Substitutions in a nanobody modelled against a Teredinibacter turnerae sulfur relay protein

The target was a DsrE/DsrF/TusD sulfur relay family protein from Teredinibacter turnerae, possibly a single domain of it. Its modelled binding site comprised a helical surface, a neighboring strand and the surrounding loops.

Target sequence: MRFLVSINAAPESATAQTSLEFTERLLQANHTITLLFFYADGVRNADSGSAISARWAALISQYSLTALCCSNSAAEHALTSAGSLTAGFEIGGIAQLTTTAAVDAERCVTFGTRTGHAAL

Starting nanobody (VHH) sequence: QVQLQESGGGLVQAGGSLRLSCTTSGLSESPLVDSWFRQAPGEEREFVGAIIIVTGETDYADSVKGRFTISRDNAKNTFYLQMNSLKTEDTAVYYCAALDKIFGDIDIMEIYWGQGTQVTVSS

Predicted starting complex, target first:
Amino acid sequence: MRFLVSINAAPESATAQTSLEFTERLLQANHTITLLFFYADGVRNADSGSAISARWAALISQYSLTALCCSNSAAEHALTSAGSLTAGFEIGGIAQLTTTAAVDAERCVTFGTRTGHAAL
Amino acid sequence: QVQLQESGGGLVQAGGSLRLSCTTSGLSESPLVDSWFRQAPGEEREFVGAIIIVTGETDYADSVKGRFTISRDNAKNTFYLQMNSLKTEDTAVYYCAALDKIFGDIDIMEIYWGQGTQVTVSS
Repeated sequence: MRFLVSINAAPESATAQTSLEFTERLLQANHTITLLFFYADGVRNADSGSAISARWAALISQYSLTALCCSNSAAEHALTSAGSLTAGFEIGGIAQLTTTAAVDAERCVTFGTRTGHAAL
Repeated sequence: QVQLQESGGGLVQAGGSLRLSCTTSGLSESPLVDSWFRQAPGEEREFVGAIIIVTGETDYADSVKGRFTISRDNAKNTFYLQMNSLKTEDTAVYYCAALDKIFGDIDIMEIYWGQGTQVTVSS
């Protein structure tokens, strides 16, 4: 099954950890990740200074994944400077997110804060 | 019961302007992306522009950058496509689409489509 996974969870959060584990489980179950999309605070998972970035880079390399950080979010977090963006992550736009959701992915999952809700 | 309905399409001369509206109902409290696509006869549906609602970040197809602008009116559950400096190659059926979140054991996203509105640009 082809999955789109979007992530708006800061790297220090339990949700970011869960998103990585979920992605790994999908790949081990022979599913395809058509896009990993990081936006807002989620782009910090690609910061070379974050501990989780190396784990993402390993998955991206092992499975030849497409992992995009939203361009404005990446710029706001200073990830457009040389050496700041972990190898394997790319800068991409909302066009790729939206087009993937519209025409390519069979299942779309999202990890991040549930805006407008207290907590589950 | 999610519904999207476009309005504001029509015939316009090249160089003119139109504003499309998409009125929405049944979306969650936390939609992710509002977007516009278009399809000319015999062509695939193509991306026009989108906005990430929580951040306000926008992106547009290169063919429309600087001419088209997406905006929202949360009070009316409506988002817009302002189209300026229209060209004959902008002639197409325009579709609004919303990428919405559905909360559950695992949070998912689903895309919902409007029915389309015709825009015709004459020279």

All structures and outcomes were computed, not measured, with each change judged by how its predicted interface fared. Residues were numbered sequentially along each chain, without an antibody numbering scheme.

In the starting model, binder framework residues F37, F47 and W113 lay against the target helix carrying A95, T98 and A102. CDR2 reached target Y39, N72 and I94, while CDR1 touched target Y39 and T115. CDR3 paired its backbone with the target strand at C108 and T110 and also engaged target R114. Each mutant was built on and compared with the best design so far, termed the working design.

T55->L in CDR2 gave a better predicted binder and became the working design. Threonine had rested against target A40, whereas leucine lay against target Y39. The larger nonpolar side chain probably suited the aromatic ring, although binder I106 lost contact with target F22 and binder M109 with target V109.

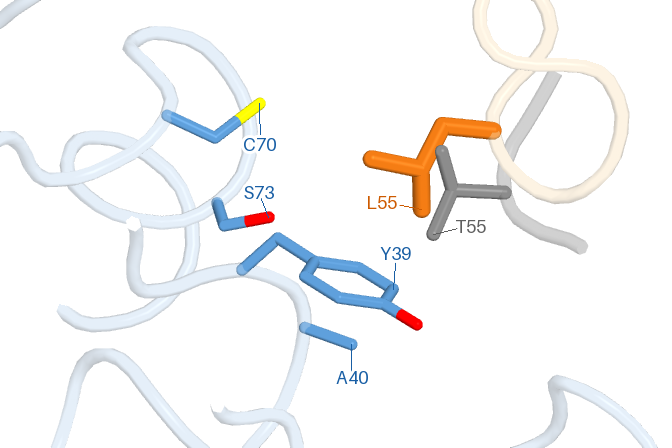
T55->L near target Y39 and A40, with the old side chain gray, the new one orange and target residues blue. The close-ups each come from a single predicted structure, whose polar contacts are dashed; the text counts only contacts that most of the models share.

L99->M + F103->Q in CDR3 was computed to be strongly unfavorable. L99 had touched target A101 and F103 had lain against target R114, but the mutant could not be placed reliably on the target. A more flexible chain at 99 or the loss of the ring at 103 could have been responsible.

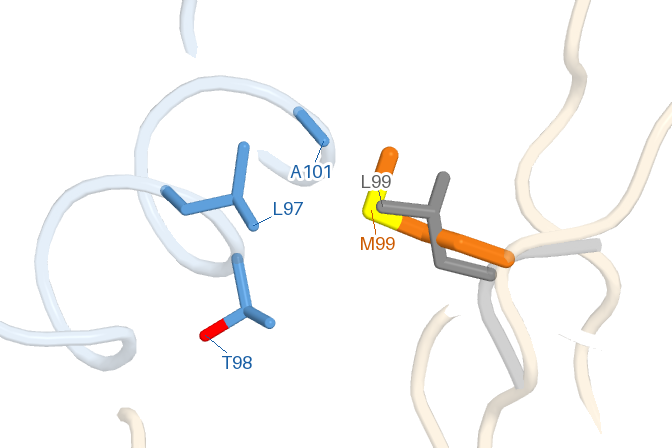
L99->M beside target L97, T98 and A101.

A50->L + I51->V in CDR2 made a much poorer predicted binder. A50 had contacted target I94, which I51 only grazed, and the mutant yielded no dependable binding orientation. Leucine may have been too large for the space beside the helix, but the substitutions were not tested separately.

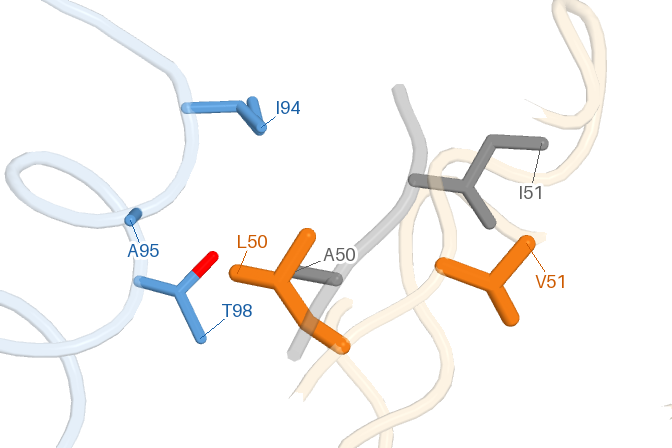
A50->L + I51->V near target I94, A95 and T98.

K101->L in CDR3 was computed to be unfavorable. Leucine kept lysine's contact with target T110 and added target H117, but binder I52 parted from target F37 and binder L55 from target Y39. The new contact apparently did not offset these losses or the removal of the charge.

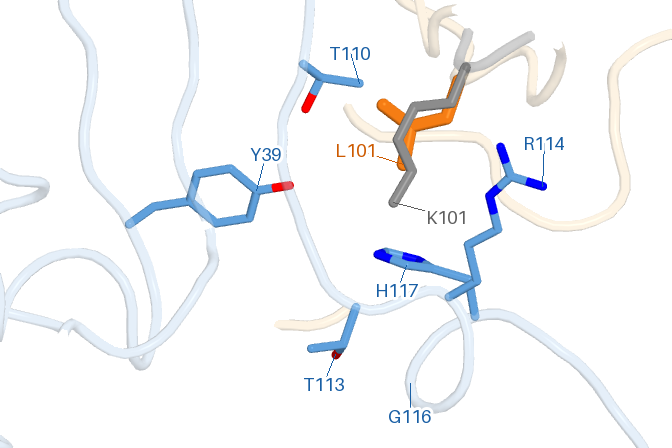
K101->L among target Y39, T110 and H117.

P31->N + D105->P, in CDR1 and CDR3, produced a better predicted binder, and both substitutions were carried forward. Neither position touched the target consistently before or after. Elsewhere, binder L55 gained contact with target A40, and binder K101 formed a hydrogen bond to target Y39. Because proline restricts the backbone, removing one and introducing another may have adjusted the loops, though neither change could be credited alone.

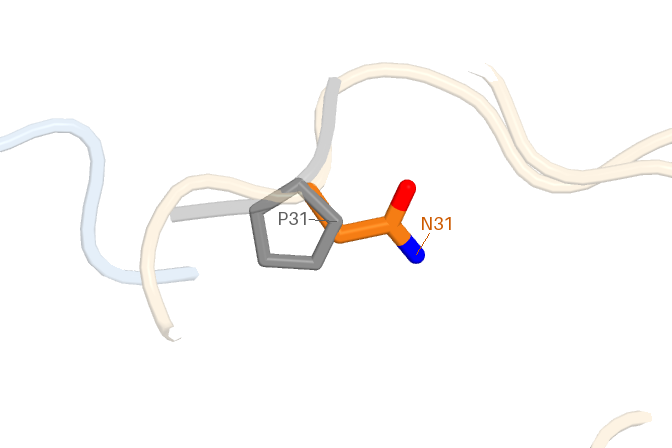
P31->N, with no target residue close enough to be drawn.

The CDR3 mutant D107->V was a much poorer predicted binder. Valine preserved the backbone hydrogen bond and packing with target T110 but could not replace aspartate's salt bridge to target R114. Hydrogen bonds from binder S30 and G104 to that arginine also disappeared, as did the bond from binder K101 to target Y39. The negative charge probably held the arginine where other binder residues could reach it.

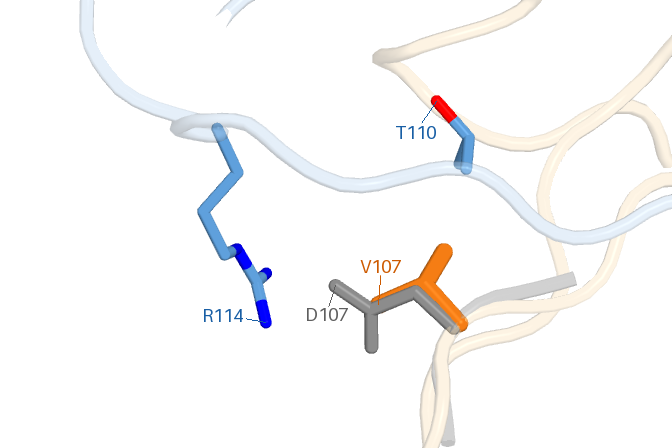
D107->V beside target T110 and R114.

F103->L was computed to be unfavorable. Leucine still lay against target R114, but hydrogen bonds were lost from binder S30 to that residue's backbone, from binder E57 to target S71 and from binder K101 to target Y39. A flat aromatic ring may have supported arginine's charged group better than an aliphatic chain did.

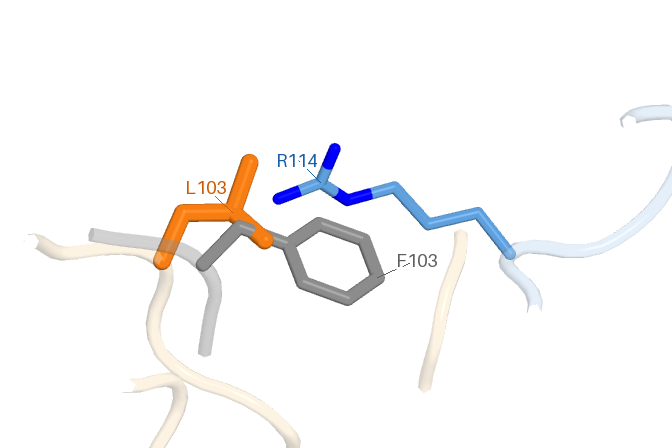
F103->L beside target R114.

Combining K101->L + I106->V gave a much poorer predicted binder. Leucine stayed against target T110 but could not hydrogen bond to target Y39, while valine retained isoleucine's contact with target V109. Binder S30 lost its bond to the target R114 backbone, and binder E57 separated from target S71 and I94. This mutant did not distinguish the effects of the two substitutions.

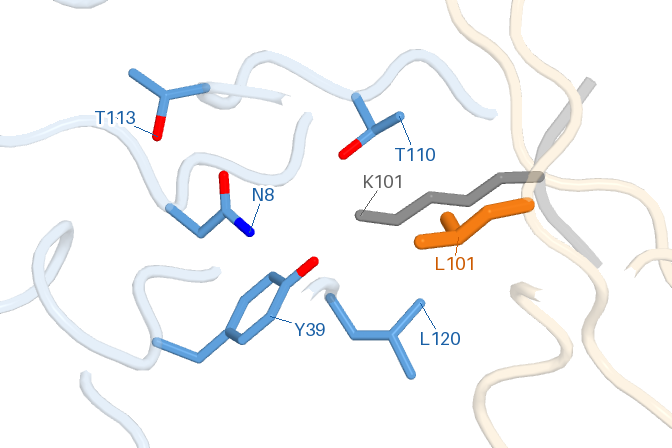
K101->L near target N8, Y39, T110 and L120.

K101->L alone, now in the working design containing N31 and P105, was computed to be strongly unfavorable. The side chain exchanged its interactions with target Y39 and T110 for contact with target H117. Binder L32 shifted from target Y39 to L120, and binder F47 lost target T98. Leucine thus caused a large penalty without I106->V, and may have cost more than before because lysine now had a hydrogen bond to lose.

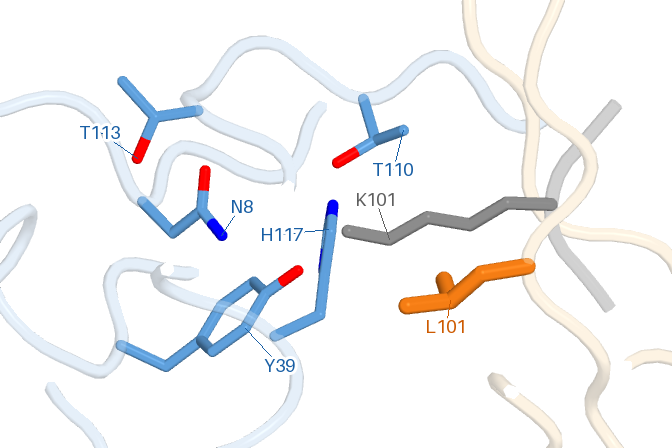
K101->L near target Y39, T110, T113 and H117.

F103->L + I106->V yielded a much poorer predicted binder. The two positions kept their respective contacts with target R114 and V109, but binder L55 left target A40, and binder S30 and K101 lost their hydrogen bonds to target R114 and Y39. The penalty exceeded that of F103->L alone, suggesting that shortening I106 added a cost in this combination.

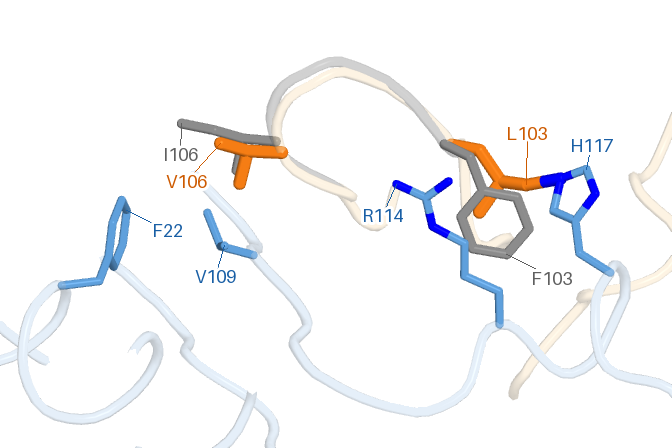
F103->L + I106->V near target F22, V109 and R114.

M109->L in CDR3 was computed to be roughly neutral and was not adopted. Leucine maintained the backbone hydrogen bond with target C108 and the packing against target C108 and T110. It no longer reached target S6, and binder D107 lost its packing with target T110. A nonpolar side chain of similar size appeared sufficient here.

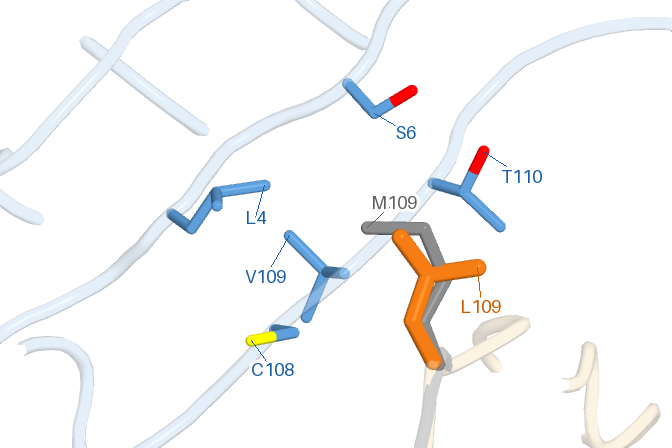
M109->L beside target S6, C108 and T110.

With F103->I + I106->V, the mutant was a much poorer predicted binder. Isoleucine only brushed target R114, where phenylalanine had made steady contact, while valine remained against target V109. Binder L32 and L55 both lost target Y39. A side chain branched close to the backbone may have covered the arginine poorly, although I106->V could also have contributed.

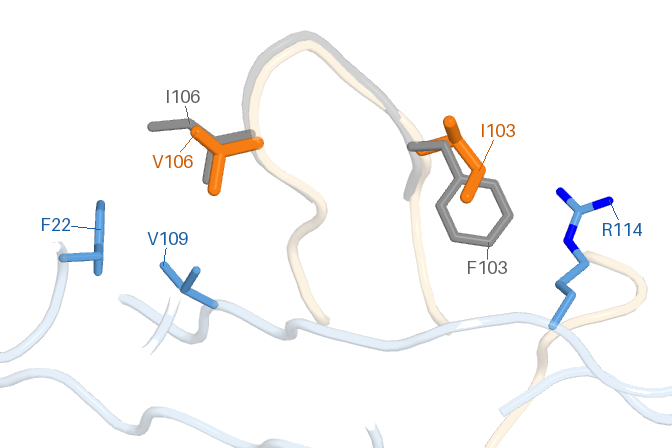
F103->I + I106->V near target F22, V109 and R114.

V33->Y in CDR1 was computed to be highly unfavorable. Valine had contacted target I94, whereas tyrosine reached target L97. Binder L32 and L55 separated from target Y39, and binder S30 lost its bond to the target R114 backbone. The bulky ring probably could not fit without displacing neighboring contacts.

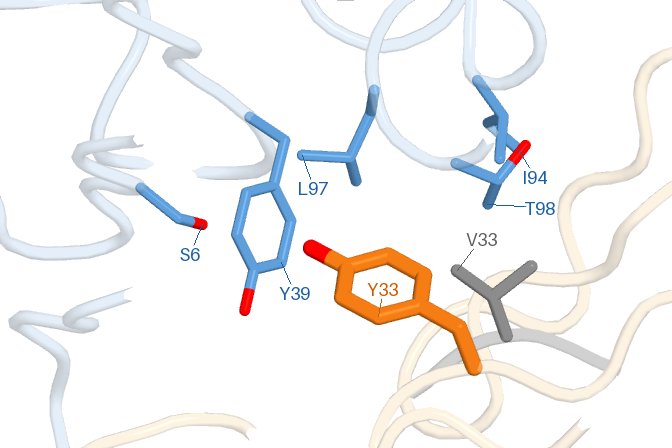
V33->Y among target Y39, I94 and L97.

F103->L + M109->A made a much poorer predicted binder. Leucine still touched target R114. Alanine kept the backbone bond with target C108 but lost methionine's packing against target S6, C108 and T110. Binder K101 gained a hydrogen bond to the target T113 backbone, while losses included binder L32 on target Y39. Since F103->L alone had cost less, the missing bulk at 109 probably added to the penalty.

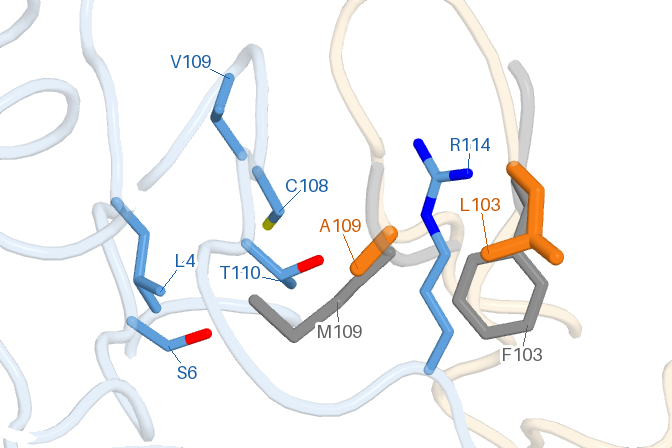
F103->L + M109->A near target S6, C108, T110 and R114.

The CDR2 substitution E57->S was computed to be unfavorable. Glutamate had hydrogen bonded to target S71 and the N72 backbone while lying against target N72 and I94. Serine bonded to and touched only target N72, so it was probably too short to span this partly polar surface.

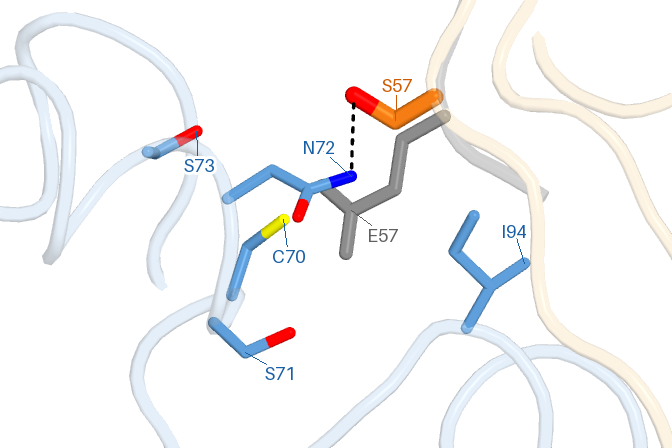
E57->S beside target S71, N72 and I94.

K101->Q resulted in a poorer predicted binder. Glutamine hydrogen bonded to target T110 instead of Y39. Binder V54 gained contact with target T115, but binder L55 lost target A40 and binder E57 lost its bond to the target N72 backbone. The penalty was smaller than for leucine in the same background, suggesting that polarity partly made up for lysine's reach and charge.

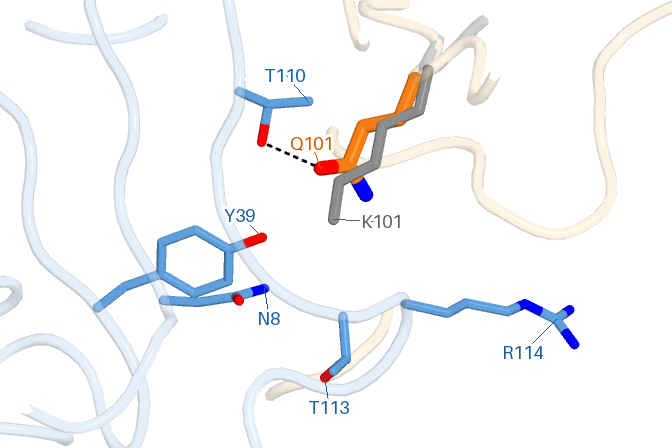
K101->Q among target Y39, T110 and R114.

I52->L + V54->I in CDR2 was computed to be favorable, and both substitutions entered the working design. Leucine kept the contacts of position 52 with target Y39 and I94. Isoleucine at 54 settled against target Y39, which valine had only skimmed, while binder L55 lost contact with target Y39 and A40. Closer packing from position 54 was a plausible explanation, but neither substitution was tested alone.

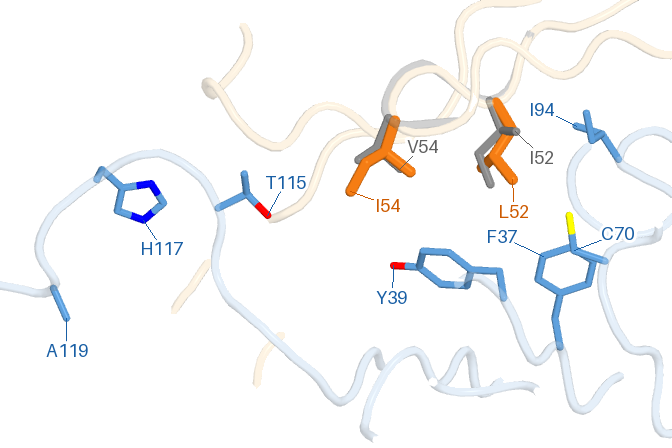
I52->L + V54->I near target F37, Y39 and I94.

A50->R + T58->F in CDR2 gave a much poorer predicted binder. A50 had sat against target T98 and T58 had scarcely reached target I94, but no reliable complex was obtained for the mutant. As with the earlier leucine, a large residue at 50 may have crowded the helix, although an effect of the phenylalanine could not be excluded.

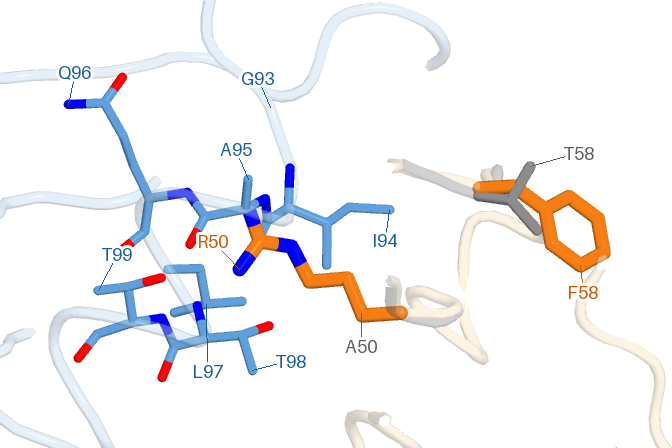
A50->R + T58->F laid onto the earlier design's pose, near target I94, A95 and T98.

The best design overall carried P31->N + I52->L + V54->I + T55->L + D105->P. It was a much better predicted binder than the starting nanobody, and its interface was modelled with confidence.

Final sequence: QVQLQESGGGLVQAGGSLRLSCTTSGLSESNLVDSWFRQAPGEEREFVGAILIILGETDYADSVKGRFTISRDNAKNTFYLQMNSLKTEDTAVYYCAALDKIFGPIDIMEIYWGQGTQVTVSS

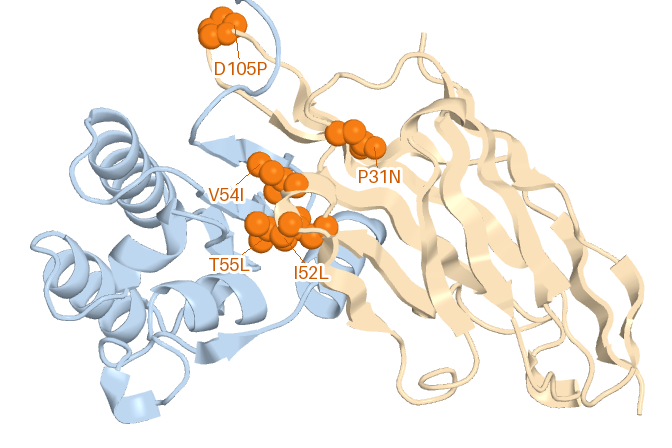
The final complex, with the target pale blue, the binder pale orange and side chains that differ from the start as orange spheres.

Taken together, the predictions favored a CDR3 that paired with the target strand through the backbones of positions 107 and 109. Around that pairing, they favored an acidic D107 and an aromatic F103 for target R114, lysine at 101 for target Y39, and methionine or leucine at 109. Isoleucine appeared preferable to valine at binder position 106, though this was tested only in combinations.

Elsewhere, the predictions favored medium-sized aliphatic side chains in CDR2 around target Y39, a long polar E57 for target S71 and N72, and the loop pair N31 and P105. Binder D59 and the framework aromatics F37, F47 and W113 contacted the target helix in both the starting and final models but were never varied. The changes to avoid, by prediction, were removing the charge at binder position 101 or 107, replacing the ring at 103, shortening 57 and placing a bulky ring at 33. Paired substitutions also argued, less directly, against enlarging A50 or trimming M109 to alanine.